Researcher: A glycine set within a helix leaves a bare spot among the side chains of this site on bacterial inosine-5'-monophosphate dehydrogenase.

The target sequence is: MQSTTVKDWMKDLVVFINPDATVTEGLALMRHRYSDSLIIEKTSDNAAYGIVTSIDISDKIVAQGKNPAETKMRELMVSPVITVPLNMVIGECADLMLKHHIHHLPVADNSGNIVGMISSSDFLVVAEAMGTNFKERSLH

The starting design, a 64-residue minibinder, is: EYFTAAEIIELDKLKDELMLAALAFIVAMSNGGSEEEIEEARMEFRIYLYKYRRALRRFRRRRR

In silico complex, binder last:
């Protein structure tokens, strides 16, 4: 049985951006920080974090011919962001992603602070290791 | 490097299918699936991994 948790697989580098930053600035930050997701900062008017992914930008801006220099992150973001706790078993996290077709989930501690990010890419890395290394991955 | 629009669409579709297959494989292993269910999910994942990698290699070679 899988006993590994979100904490064990998550990336602890979380990239934040101001909701009034442009999509162009968001793309530059994603490239600079090697991240395909950004957490959109809270404001005095909106006390909830948001999230924007590179797929969101591709679908909503690039595919629709919009100008990323004239679009703000708050216009694309999904808010409030849905998070998962550190101690969620990774099988449960994978099931959540699969059922809802979600590829990025921020990880929150008990205080609601975002402390990491887990993505379908993290599961792909592990699936490759487990799917191609029979002897090492038969542990339950 | 640069892919045509048609190539990008195919790669995006294959990548999404690969990601879903990876998640399904992890779910099968985590939820105590039978050995048959786990192996089916593993083989499905390996098929999509092969398809994605093959398409990527093929499209890169056309740049030469």
């Amino acid at each position: 049985m899988q006993s590994t948790t979100v904490k064990d697989w998550m990336k602890d580098l979380v990239v934040f951006i101001n909701p009034d930053a442009t999509v162009t600035e968001g793309l530059a930050l994603m490239r600079h920080r090697y991240s395909d997701s950004l957490i959109i900062e809270k404001t005095s008017d909106n006390a909830a974090y948001g999230i924007v992914t590179s797929i969101d930008i591709s679908d909503k801006i690039v595919a629709q011919g919009k100008n990323p220099a004239e679009t703000k992150m708050r216009e694309l973001m999904v808010s409030p962001v849905i998070t998962v706790p550190l101690n969620m078993v990774i099988g449960e996290c994978a099931d959540l992603m699969l059922k809802h077709h979600i590829h990025h989930l921020p990880v929150a501690d008990n205080s609601g602070n975002i402390v990491g990010m887990i993505s379908s890419s993290d599961f792909l890395v592990v699936a490759e290791a487990m799917g191609t290394n029979f002897k090492e991955r038969s542990l339950h | 490097e640069y892919f045509t629009a048609a190539e990008i669409i195919e790669l995006d579709k294959l990548k999404d299918e690969l990601m879903l297959a990876a998640l399904a494989f992890i779910v099968a292993m985590s939820n105590g699936g039978s050995e048959e269910e786990i192996e089916e999910a593993r083989m499905e994942f390996r098929i999509y991994l092969y398809k994605y990698r093959r398409a990527l290699r093929r499209f890169r070679r056309r740049r030469r």

How do they meet?

Modeller: Every structure and binding effect here is a computed estimate, with no experimental test behind it. That glycine, target Gly131, lies against binder Phe25 and Arg42. The binder's first helix lays Leu23 and Ile26 on a nonpolar patch around target Ala94 and Phe123, while its second brings Phe45, Leu49 and Arg53 to target Glu128.

Researcher: What does the first step, Lys15Leu/Ile26Val/Arg42Leu, do?

Modeller: The calculation favors it, and it becomes the current lead. Leu15 grazes target Leu124, and Val26 keeps the isoleucine's partners while adding target Met130. Leu42 reaches beyond target Gly131 to Phe134 and Lys135, and binder Met29, Glu35 and Ile38 also close around that phenylalanine. Covering its ring plausibly helps, though no single substitution can take the credit.

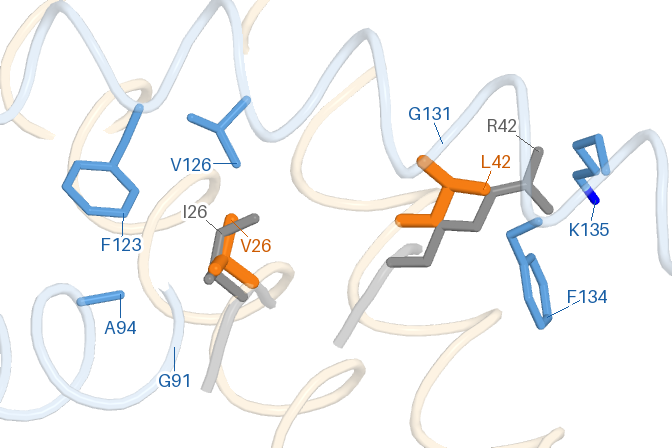
Ile26Val and Arg42Leu near target Phe123, Gly131 and Phe134, with old side chains gray, new ones orange and target residues blue. Throughout, dashed lines are the polar contacts of just the one model drawn; the text goes by what most predictions agree on, which may be fewer bonds.

Researcher: And Asp16Thr, on the first helix?

Modeller: The predicted effect is neutral, so the current lead stays. The aspartate only brushes target His103, and threonine finds no lasting partner, so little seems to be at stake.

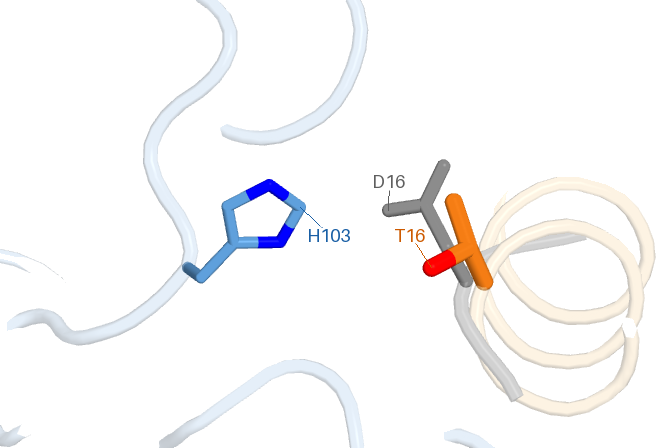
Asp16Thr beside target His103.

Researcher: How does Ala24Ile/Phe25Ser/Met29Phe fare?

Modeller: It underperforms in silico and is dropped. Binder positions 24 and 29 keep their partners, but serine hardly reaches target Ala127, where the phenylalanine covered Ala127, Met130 and Gly131. Binder Arg53 also loses its salt bridge to target Glu128. The missing ring is a likely cause, though three residues change together.

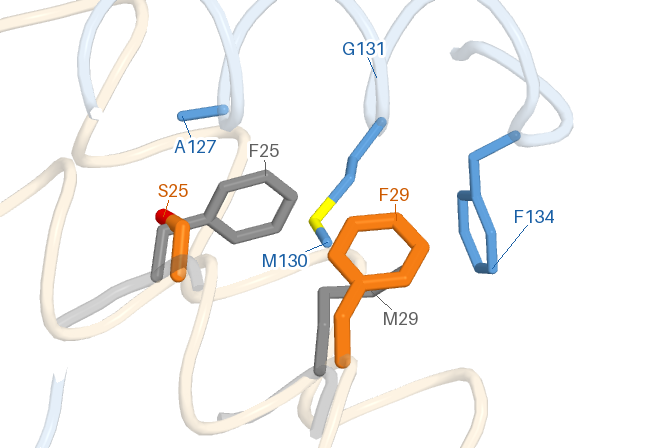
Met29Phe and Phe25Ser with target Ala127, Met130, Gly131 and Phe134.

Researcher: What about Val27Phe?

Modeller: That is a poorer predicted binder. Valine rests on target Ala94 and Asp95, whereas phenylalanine keeps only Asp95. Binder Val26 picks up target Ile90, but binder Glu35 leaves target Phe134. The ring may be too bulky to settle where valine does.

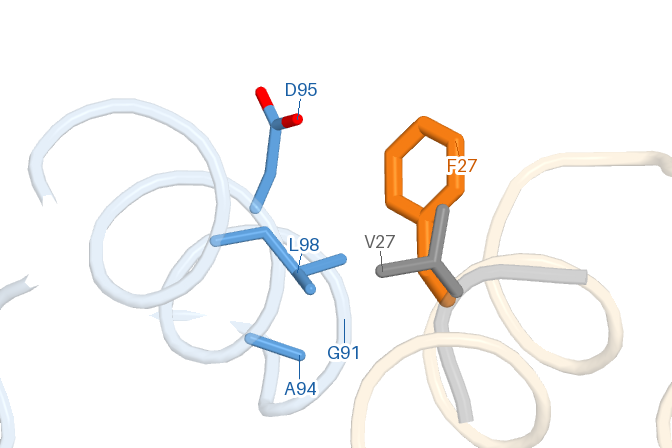
Val27Phe near target Ala94, Asp95 and Leu98.

Researcher: On the second helix, what comes of Leu49Tyr?

Modeller: It is predicted to destabilize the complex. Leucine lies against target Glu128, while tyrosine holds no stable contact. The first helix gains contacts with target Leu98 and His103 but loses some with Val126, Met130 and Phe134, which suggests an unhelpful shift away from that nonpolar surface.

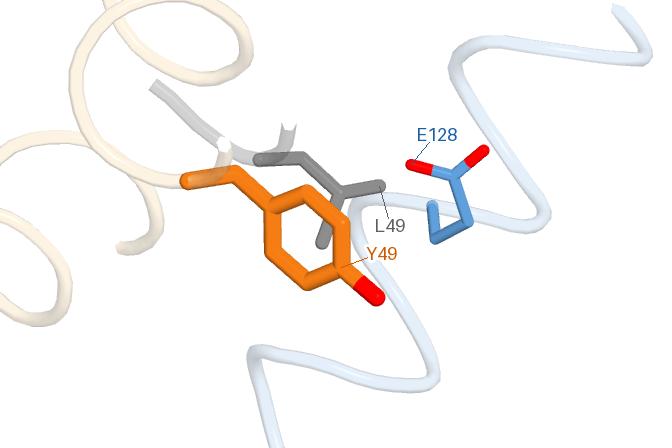
Leu49Tyr beside target Glu128.

Researcher: And Leu18Val?

Modeller: The calculation disfavors it. Both side chains meet target Leu124 from the first helix, and binder Met19 even gains that partner, so the contacts do not explain the result.

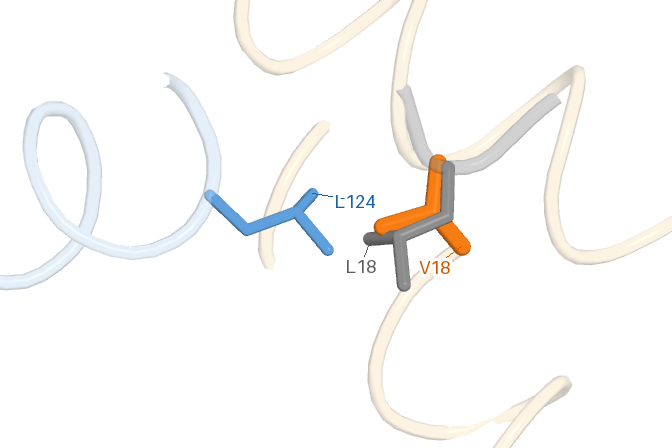
Leu18Val beside target Leu124.

Researcher: What happens with Phe25Leu?

Modeller: The predicted effect is strongly negative. Leucine retains target Ala127 but gives up Met130 and Gly131, and binder Ala22 and Met29 lose target Leu124 and Phe134, respectively. A flat ring can lie close to the backbone that glycine leaves exposed, and a branched side chain probably cannot match that fit.

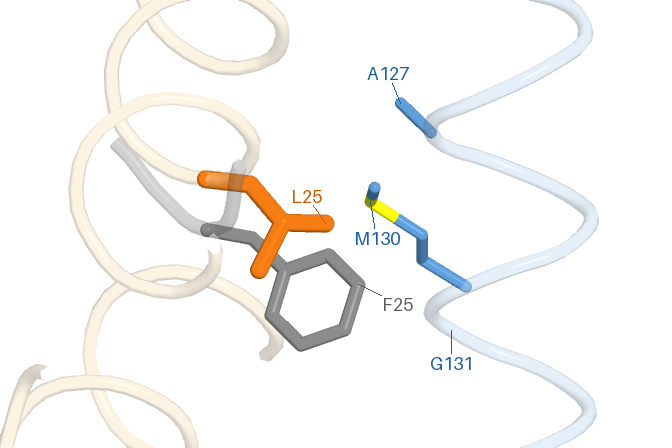
Phe25Leu with target Ala127, Met130 and Gly131.

Researcher: And Phe25Trp?

Modeller: It is a far poorer predicted binder. The model cannot place this variant reliably on the target, so there are no new contacts to interpret. Aromatic character alone appears insufficient, perhaps because the double ring is too large.

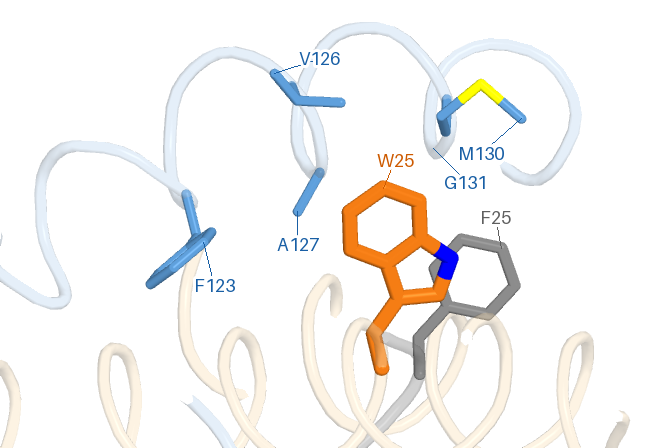
Phe25Trp near target Phe123, Ala127, Met130 and Gly131.

Researcher: What about Phe25Arg?

Modeller: It underperforms by a wide margin in silico, again with no dependable binding arrangement. A flexible, charged side chain presumably suits the largely nonpolar patch poorly. Together with leucine and tryptophan, this points to a need for phenylalanine's particular size and shape.

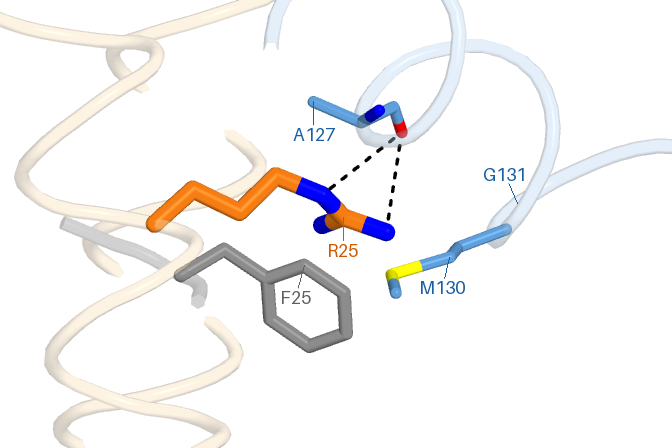
Phe25Arg with target Ala127, Met130 and Gly131.

Researcher: How does Met19Tyr/Val26Trp compare with the current lead?

Modeller: It is heavily disfavored by the calculation. Tyr19 keeps target Ser120 and Ser121 and adds His103. Trp26 reaches target Trp9 but loses Ala94 and Ala127. Its bulk may prevent close seating against those small alanines, although the tyrosine could share the blame.

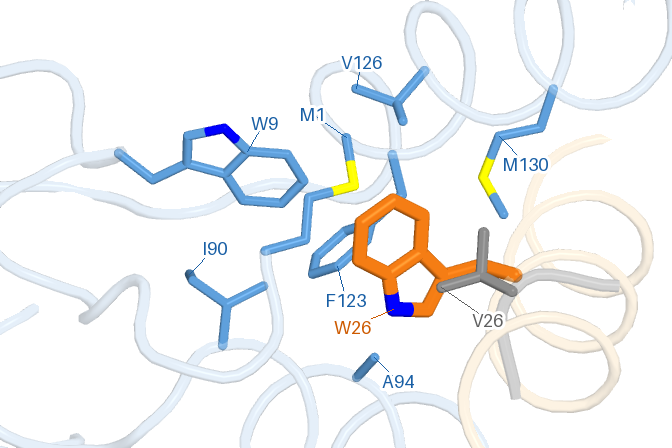
Val26Trp among target Trp9, Ala94, Phe123, Val126 and Met130.

Researcher: What does Val26Ile/Val27Tyr/Phe45His give?

Modeller: The predicted effect is negative. Ile26 lacks valine's contacts with target Ala94 and Val126, and Tyr27 trades packing for a hydrogen bond to target Asp95. His45 only skims target Ala127 and Glu128, where phenylalanine sat firmly. Binder Leu23 also loses target Ala94 and Met97, so the new polar contact seems not to compensate for looser central packing.

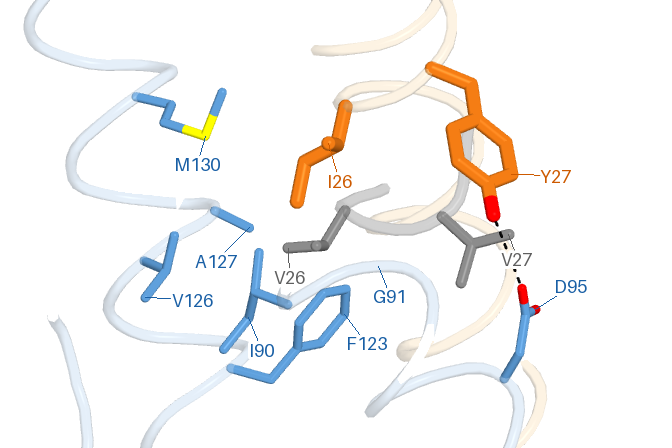
Val26Ile and Val27Tyr near target Asp95, Phe123, Ala127 and Met130.

Researcher: And Ala24Asp/Glu35Ala?

Modeller: This pair is predicted to destabilize the complex. Asp24, like alanine, just brushes target Leu98, while Ala35 loses the glutamate's contact with target Phe134. Either a charge beside leucine or reduced cover of the ring could be responsible.

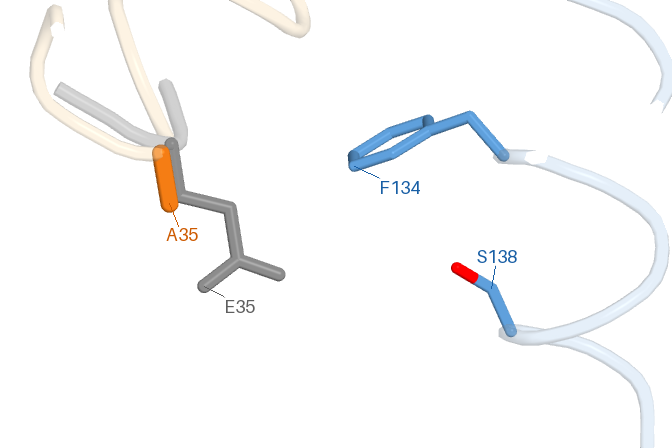
Glu35Ala near target Phe134 and Ser138.

Researcher: What is the result of Met19Ile/Leu23Val/Phe25Val?

Modeller: It is a much poorer predicted binder, with no trustworthy placement. The original residues cover target Ser120 and Ser121, the patch around Met97 and Phe123, and Gly131. All three replacements branch near the backbone, which shortens reach and generally suits helices less well. Losing binder Phe25 might be enough by itself.

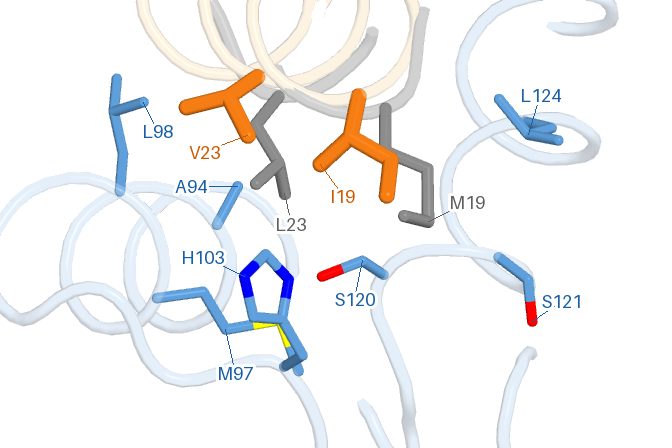
Leu23Val and Met19Ile, laid onto the earlier design's pose, near target Met97, Leu98, Ser120 and Ser121.

Researcher: What about Glu39Gln?

Modeller: Predicted binding is essentially unchanged, and the current lead is still the design from the first step. Both side chains lean on target Phe134 from the second helix, so the charge appears dispensable.

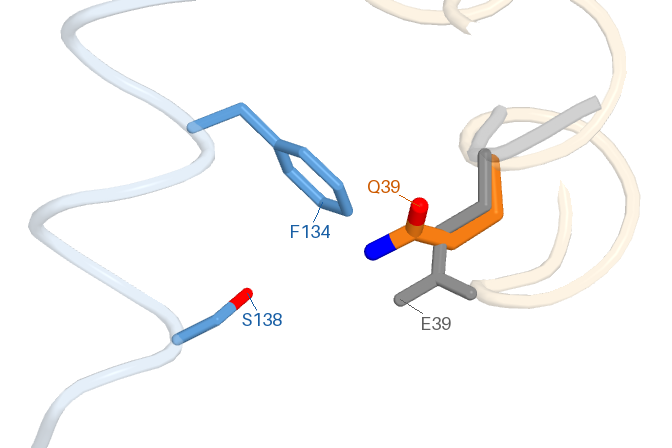
Glu39Gln near target Phe134 and Ser138.

Researcher: How does Ala24Ile/Asn31Lys fare?

Modeller: It outperforms the current lead in silico, and both substitutions carry forward. Isoleucine turns a glancing contact with target Leu98 into real packing, and Lys31 edges up to target Asp95, where asparagine had no steady partner. Binder Met19 gains target Leu124 and binder Ser30 gains target Gly91, though the salt bridge from binder Arg53 lapses. Nonpolar cover and charge attraction may both contribute. Ala24Ile also appeared in the disfavored step containing Phe25Ser, so a combination's result need not describe each member.

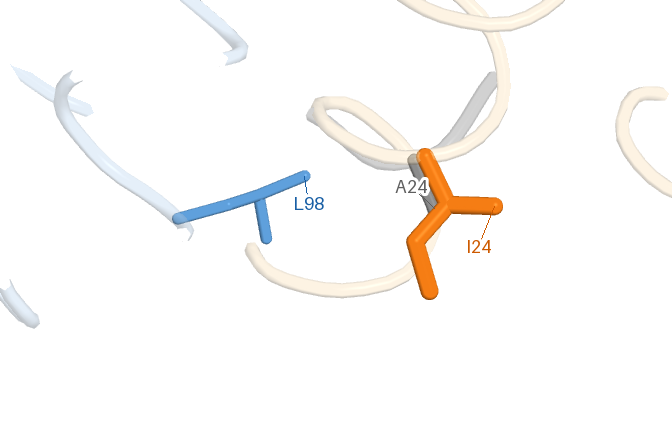
Ala24Ile beside target Leu98.

Researcher: And Ser30Phe/Glu39Ser?

Modeller: The calculation is indifferent, so neither is kept. Phe30 extends from target Gly91 to Val89 and Glu92. Ser39 gives up the salt bridge that glutamate makes to target Lys135 in the current lead, while binder Arg53 regains target Glu128. These changes may cancel, or each may matter little.

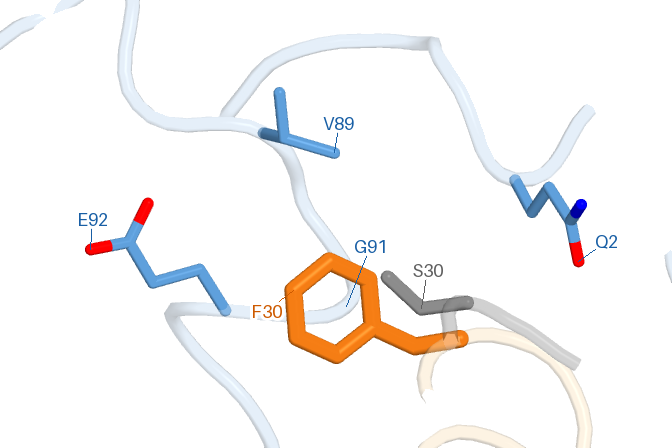
Ser30Phe near target Val89, Gly91 and Glu92.

Researcher: What does Met19Glu do?

Modeller: It is predicted to stabilize the complex and joins the current lead. Glutamate preserves methionine's packing against target Ser120, Ser121 and Leu124 and adds a hydrogen bond to Ser120. The salt bridge from binder Arg53 to target Glu128 also returns. A side chain of similar reach with a polar tip seems better matched to these serines.

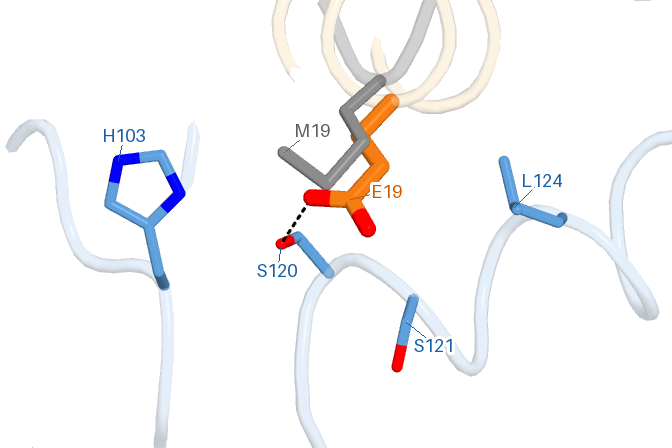
Met19Glu with target His103, Ser120, Ser121 and Leu124.

Researcher: Which design comes out best overall?

Modeller: The one carrying Lys15Leu/Met19Glu/Ala24Ile/Ile26Val/Asn31Lys/Arg42Leu. It is a far better predicted binder than the starting design, and its interface is modelled with confidence.

Its sequence is: EYFTAAEIIELDKLLDELELAALIFVVAMSKGGSEEEIEEALMEFRIYLYKYRRALRRFRRRRR

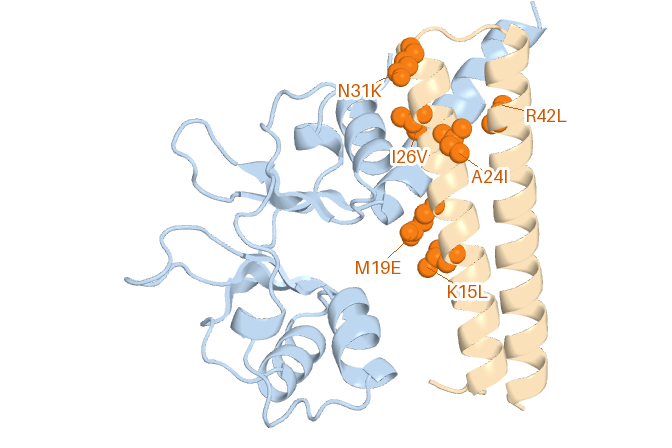
The whole final complex, with the target pale blue, the binder pale orange and side chains that differ from the start as orange spheres.

Researcher: So what does this target want from a binder?

Modeller: The predictions favor a closely fitted nonpolar face on the first helix. The clearest preference is for binder Phe25 over target Ala127, Met130 and Gly131. Beside it, binder Leu23, Ile24, Val26 and Val27 cover the patch around target Ala94, Leu98 and Phe123 with modest aliphatic side chains, and binder Leu18 meets target Leu124. From the second helix, Ile38 and Leu42 cover target Phe134, while binder Phe45 and Leu49 lie against target Glu128.

Around that core, the favored design pairs polar groups: binder Glu19 with target Ser120, binder Lys31 in a salt bridge with target Asp95, and binder Arg53 in another with target Glu128. Binder positions 16, 30 and 39 appear tolerant of the changes tried. The predictions argue against replacing Phe25, shortening Leu18, or putting large aromatics at 27 or 49. Less certainly, since the evidence comes from combined substitutions, they also discourage tryptophan at 26 and a negative charge at 24.